# Side-chain edits to a minibinder against phosphoribosylpyrophosphate synthetase

The target is phosphoribosylpyrophosphate synthetase from Flavobacteriales.

Target sequence: MNLQDLRKFDTVVEAQAALRESGYAEEFDTKEGKVYALSSQKEYQPEELKIVADARFEGMSNPSDNMVLYVIEAKDGVKGTMLDNMGGSESAQDPELLKKIPMDKNEGSK

Starting binder sequence: SMKLVRIEGDLDEFRKKAKTEEEIRREIARIVEERLGIRVPPAMRGEILIISKNPIIATLQVNGYVVKVILRPPPR

A model of the two together, with the target as the first chain:
Amino acid sequence: MNLQDLRKFDTVVEAQAALRESGYAEEFDTKEGKVYALSSQKEYQPEELKIVADARFEGMSNPSDNMVLYVIEAKDGVKGTMLDNMGGSESAQDPELLKKIPMDKNEGSK
Amino acid sequence: SMKLVRIEGDLDEFRKKAKTEEEIRREIARIVEERLGIRVPPAMRGEILIISKNPIIATLQVNGYVVKVILRPPPR
């Protein structure tokens, strides 16, 4: 799948479903200083992951309170997504942990 | 604006109530309604993305929420 196409989806859940069809079938969350694969329950350190794309999904009435979908690949070959709030007073994920995940977005280099 | 919410729960209790795909979707919707105090229309049940059935991991977007539902066996 061309990851630049993520932004064509109307909802974050539709994008998530499409990514799942392309092999990004895991779901990640942060908790207690670690990144968890929710299906397998495997724990990752941030350095074991990379963000290969992201897409922003805006609410109708407040653009500063947006949803972000991260596309993640792990060194062990696991692929998945992670959801977070953007710019709000509450973050769904640990922002200090997210900062530690390397970004390797091919779309930006070309 | 949309809010991301996690709902965690007990997979063992869930499985007593839901066996079939339709029952699973209905019970996920019921859990969301109970925990968030919102209505999940029956038509939305088909829109629930089920990521895993063991543990149950599901995502849905409803009434200004994006809800991640996580049901695991209880810890020991």

All structures and binding outcomes described here are computed, and none is measured.

## 1. N54H

The first variant carries N54H, in a binder loop where Asn54 only grazes the target's Ser39. It ranks about the same as the starting design, which remains the incumbent. Histidine makes the same glancing contact, suggesting that this position contributes little.

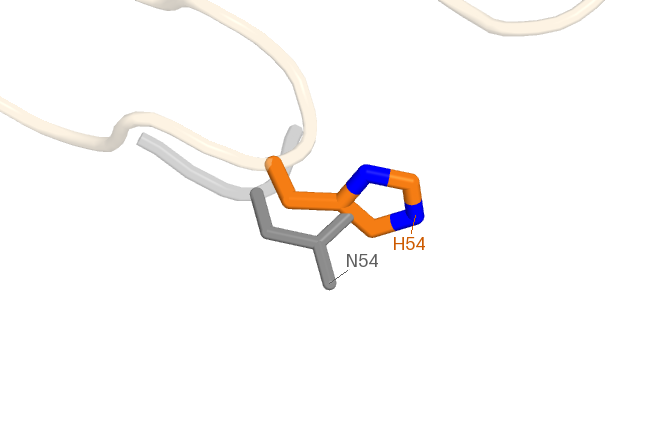
N54H, with no target residue near enough to draw; close-ups show the old side chain in gray, the new in orange and target residues in blue. These views use one predicted model apiece and draw its polar contacts as dashes; the text follows the consensus of the predictions, so the two can differ.

## 2. L4A/L49F

L4A/L49F edits two binder strands. Leu4, on the first, packs against the target's Met67, Leu83, Asp84 and Ala92, while Leu49, on the second, rests on the target's helical Gln16 and Ala17.

The variant is a far poorer predicted binder and is dropped. It has no reliably modelled pose. Alanine may leave a hydrophobic patch uncovered, or phenylalanine may crowd the helix, but the two effects cannot be separated.

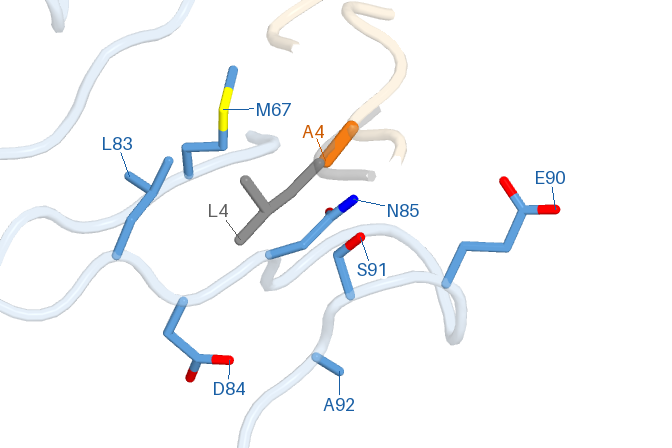
L4A, with target residues including Met67, Leu83, Asp84 and Ala92.

## 3. P42E/T59V

In P42E/T59V, the binder's Pro42 lies in the third helix without lasting target contact, and Thr59, on the third strand, packs against the target's Gln16.

This variant ranks better and becomes the incumbent. Glu42 also makes no steady contact, while Val59 lightly touches the target's Val13, Gln16 and Leu83. Exchanging a hydroxyl for a methyl plausibly suits these partly nonpolar surroundings, although neither edit can be credited alone.

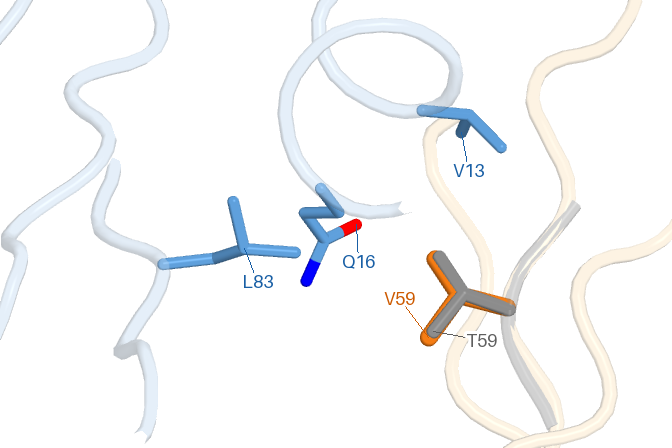
T59V, with the target's Val13, Gln16 and Leu83.

## 4. I51W

I51W replaces a second-strand isoleucine that packs on the target's Glu27 and hydrogen-bonds through its backbone to the target's Arg20.

The result is a much poorer predicted binder, and the incumbent stands. Tryptophan spreads across the target's Gln16, Ala25, Glu26 and Glu27, and the Arg20 bond shifts to the binder's Ile50. Hydrogen bonds from the binder's Met2 and Arg72 also disappear, so the bulky ring probably disturbs how the whole sheet sits.

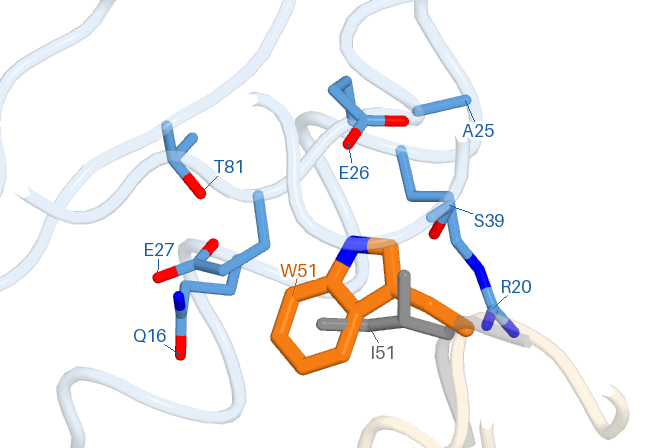
I51W, with target residues including Gln16, Arg20, Ala25, Glu26 and Glu27.

## 5. K3R

K3R alters a first-strand lysine that brushes the target's Met67 and Asn85. The ranking is essentially unchanged, and the edit is not kept. Arginine retains the positive charge and only skims Met67, as might be expected of a conservative exchange at the interface margin.

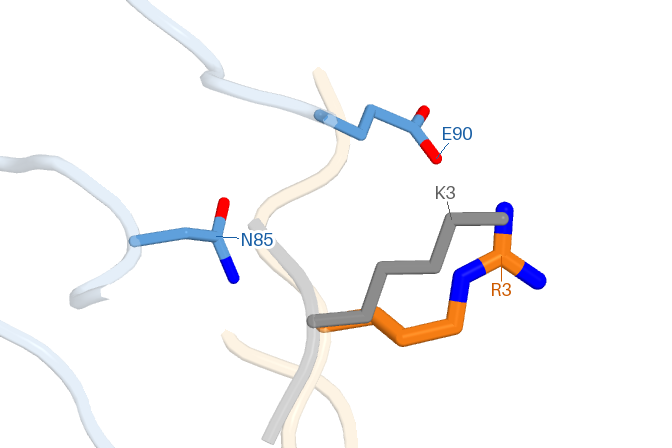
K3R, with the target's Asn85 and Glu90.

## 6. V59Q

V59Q edits the binder valine in light contact with the target's Val13, Gln16 and Leu83. The variant ranks worse, so valine stays. Glutamine hydrogen-bonds to the target's Gln16 and Glu27, but these bonds may not repay the cost of stripping water from an amide. Valine's branched shape also generally suits a strand better.

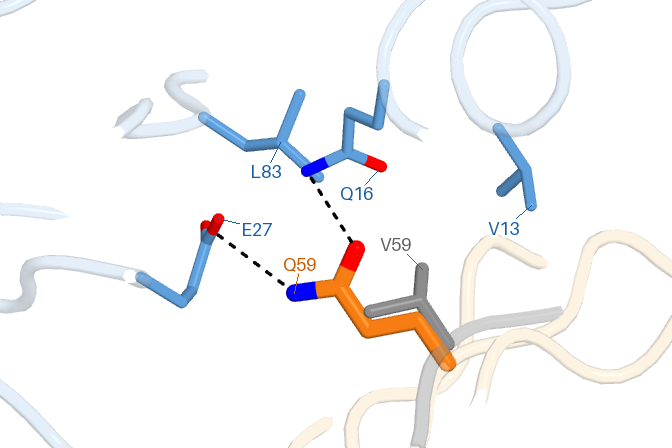
V59Q, with the target's Val13, Gln16, Glu27 and Leu83.

## 7. L4V/I50S

L4V/I50S comes next. In the incumbent, Leu4 packs on the target's Met67, Leu83 and Ala92 and makes a backbone hydrogen bond to its Asn85. The binder's Ile50, on the second strand, just reaches the target's Arg20.

Together the edits rank far worse and are discarded. Val4 keeps the Asn85 bond and Ala92 contact but loses Met67 and Leu83, while the Ser50 backbone bonds to Arg20. Lost hydrophobic packing is a likely cause, though serine may also weaken the strand.

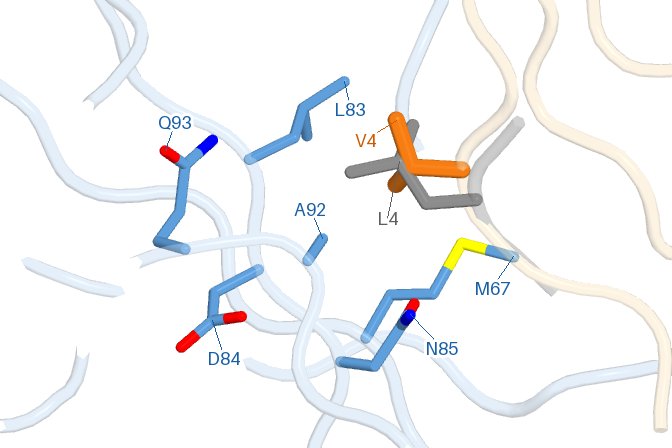
L4V, with target residues including Met67, Leu83, Asn85 and Ala92.

## 8. I57T

I57T changes a third-strand isoleucine lying against the target's Leu38. The variant is a poorer predicted binder and is set aside. Threonine still touches Leu38, but presumably offers it a smaller, more polar surface. The binder's Met2 and Arg72 also lose hydrogen bonds to the target.

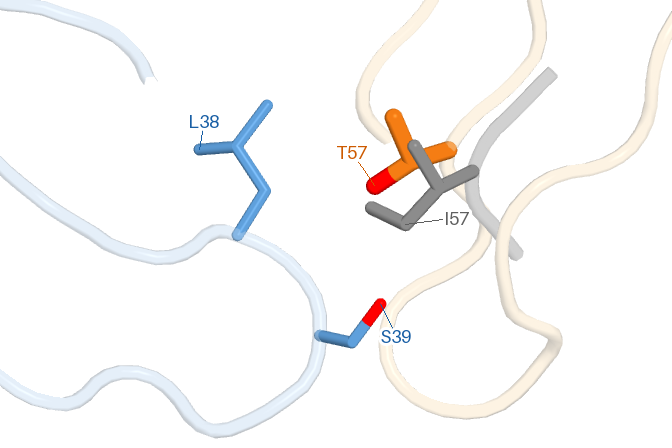
I57T, with the target's Leu38 and Ser39.

## 9. L49A

L49A shortens the binder leucine that rests on the target's Gln16 and Ala17. It ranks far worse than the incumbent, which is retained. Alanine touches the target's Val13 instead, and both original contacts are gone. This single edit suggests that leucine's reach is needed to cover the helix face.

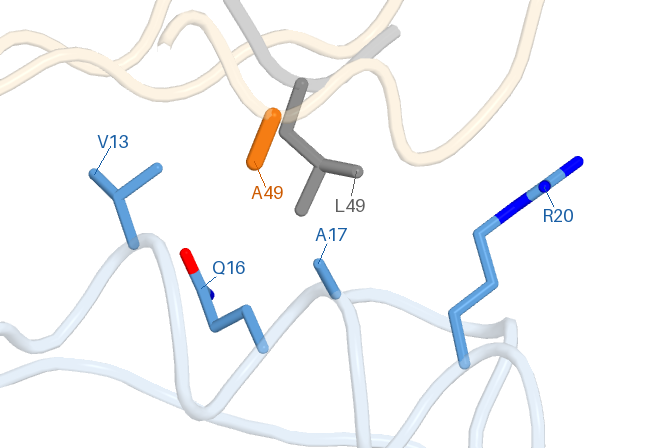
L49A, with the target's Val13, Gln16, Ala17 and Arg20.

## 10. K68N/R72D

K68N/R72D edits the binder's fourth strand. Lys68 packs against and forms salt bridges with the target's Glu27 and Asp29. Arg72 packs on the target's Gln41 and hydrogen-bonds to the backbone of its Leu38.

The pair makes a poorer predicted binder and is not carried forward. Asn68 only grazes the target's Glu27 and Leu83, and Asp72 scarcely meets Gln41. These short polar residues apparently supply nothing to replace the lost contacts, though their separate shares are unknown.

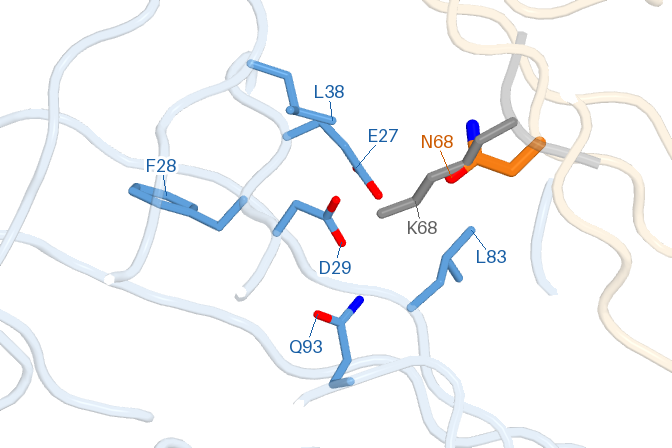
K68N, with target residues including Glu27, Asp29, Leu38 and Leu83.

## 11. L4H/I51N

L4H/I51N replaces the binder's Leu4, which covers the target's Met67, Leu83 and Ala92, and its Ile51, which meets the target's Arg20 and Glu27.

The variant ranks much worse, leaving the incumbent in place. No trustworthy pose emerges. Making two aliphatic contact residues polar may remove too much packing, but neither edit can be singled out.

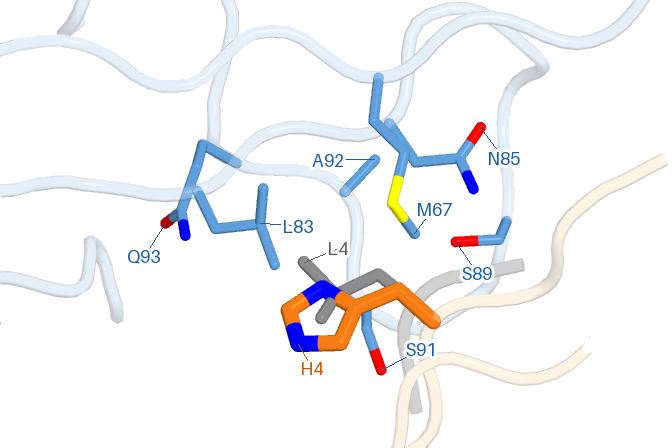
L4H, with target residues including Met67, Leu83, Asn85 and Ala92.

## 12. P55Y

P55Y substitutes a binder loop proline that sits against the target's Ser39. The variant is a far poorer predicted binder and is dropped. Its pose is too uncertain for contacts to explain the result. Proline may hold the loop in shape, or tyrosine may be too large here.

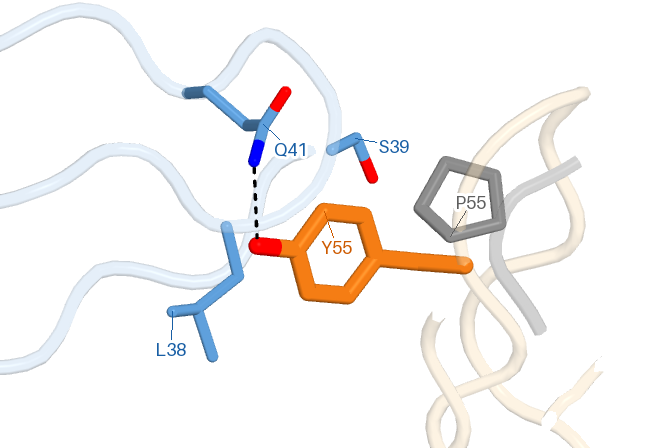
P55Y, with the target's Leu38, Ser39 and Gln41.

## 13. R72F

R72F replaces the binder arginine that packs on the target's Gln41 and bonds to its Leu38 backbone. The variant ranks about level with the incumbent and is not adopted. Phenylalanine keeps the Gln41 packing without the hydrogen bond, suggesting that neither this bond nor the charge is essential.

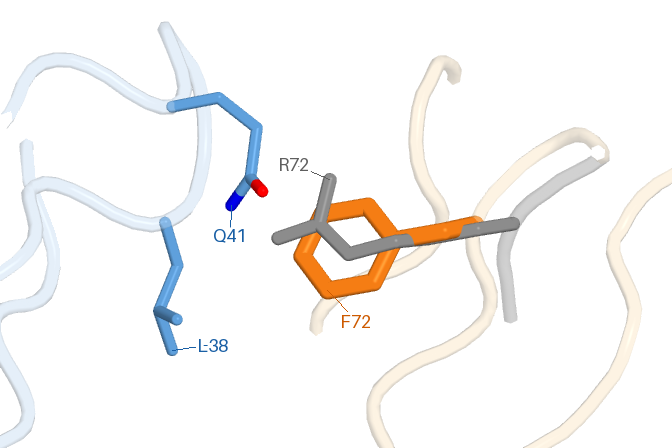
R72F, with the target's Leu38 and Gln41.

## 14. R72L

R72L edits the same arginine, still in contact with the target's Leu38 and Gln41. This is a better predicted binder, and it becomes the incumbent. Leucine packs on Gln41, as phenylalanine does, so the contacts do not explain the difference. A compact aliphatic group may fit more easily than a ring or a long charged chain.

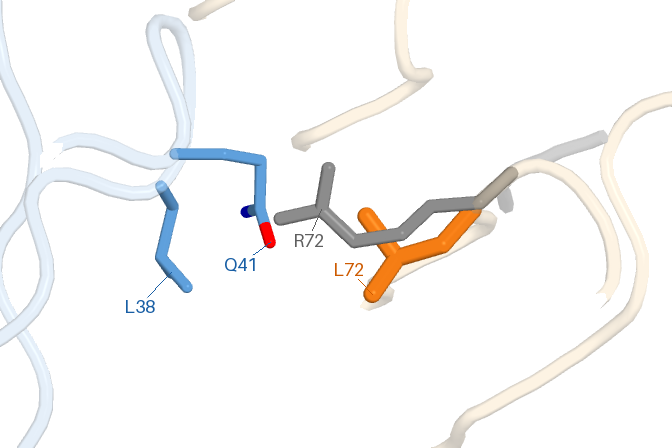
R72L, with the target's Leu38 and Gln41.

## 15. I70T

I70T alters a fourth-strand isoleucine that packs on the target's Leu38. It ranks worse, and isoleucine is retained. Threonine preserves the contact, although the binder's Ser52 no longer packs on the target's Ser39. As at position 57, a hydroxyl-bearing side chain seems a less suitable partner for Leu38.

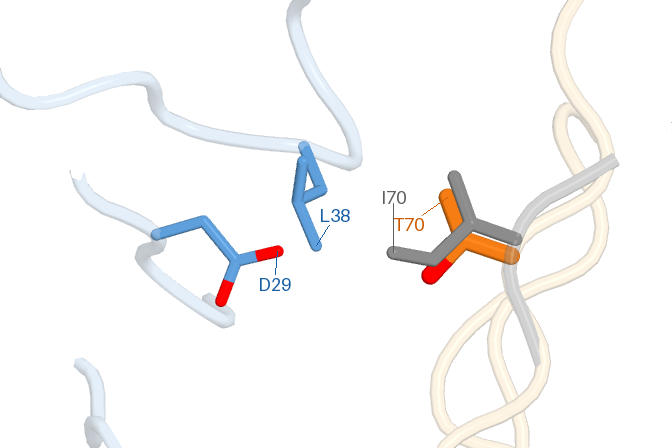
I70T, with the target's Asp29 and Leu38.

## 16. K68L

K68L replaces the binder lysine that packs on the target's Glu27 and forms salt bridges with Glu27 and Asp29.

The variant ranks better and takes over as the incumbent. Leu68 gives up both bridges and packs on the target's Leu38, while the binder's Val59 settles against the target's Leu83. Salt bridges compete with water, and here nonpolar packing appears to be worth more. The earlier Asn68 offers neither.

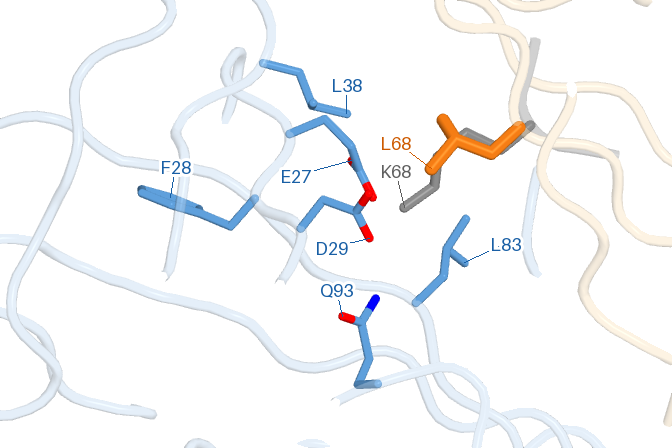
K68L, with target residues including Glu27, Asp29, Leu38 and Leu83.

## 17. V59K

V59K changes the binder valine now packed on the target's Leu83. The variant is a much poorer predicted binder, so valine is kept.

Lysine contacts the target's Val13, Gln16 and Leu83, hydrogen-bonds to Gln16 and forms a salt bridge with Glu27. However, the binder's Leu4 loses its bond to the target's Asn85, and the binder's Val66 leaves the target's Val12. As with glutamine, a long polar side chain probably costs more to accommodate than its bonds return.

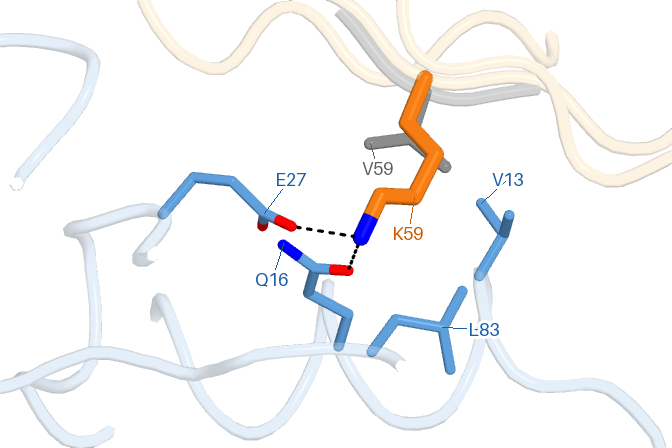
V59K, with the target's Val13, Gln16, Glu27 and Leu83.

## What the predictions favor against this target

The best design carries P42E/T59V/K68L/R72L. It ranks far better than the start, and its interface is confidently modelled.

Final binder sequence: SMKLVRIEGDLDEFRKKAKTEEEIRREIARIVEERLGIRVPEAMRGEILIISKNPIIAVLQVNGYVVLVILLPPPR

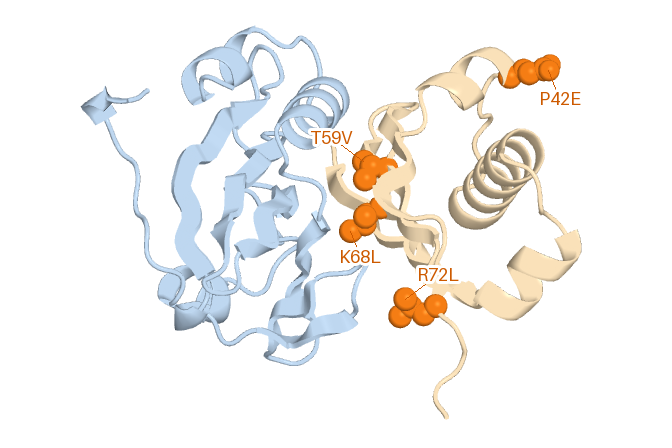
The final complex, with the target in pale blue, the binder in pale orange and side chains that differ from the start as orange spheres.

The predictions favor a binder sheet presenting medium-sized aliphatic side chains. On the binder, Ile57, Leu68 and Ile70 surround the target's Leu38, Leu49 covers its Gln16 and Ala17, and Leu72 meets its Gln41. The binder's Val59 and Leu4 share the target's Leu83, with Leu4 also reaching Met67 and Ala92. Leu4 appears important, although it is only ever edited alongside another residue. Isoleucine at binder position 51 and proline at 55 are both preferred to the large aromatics tried.

Polar contacts persist from the binder's Arg6 to the target's Asp29, Ala92 and Gln93, and from the binder backbone to the target's Arg20, Asp65 and Asn85, but their value is not tested directly. Binder positions 3 and 54 tolerate the edits tried.

The computed outcomes argue against shortening the binder's Leu49, placing threonine at binder positions 57 or 70, and putting long polar residues at 59. Although this target surface carries acidic residues, the predictions favor close nonpolar packing over salt bridges at binder positions 59 and 68.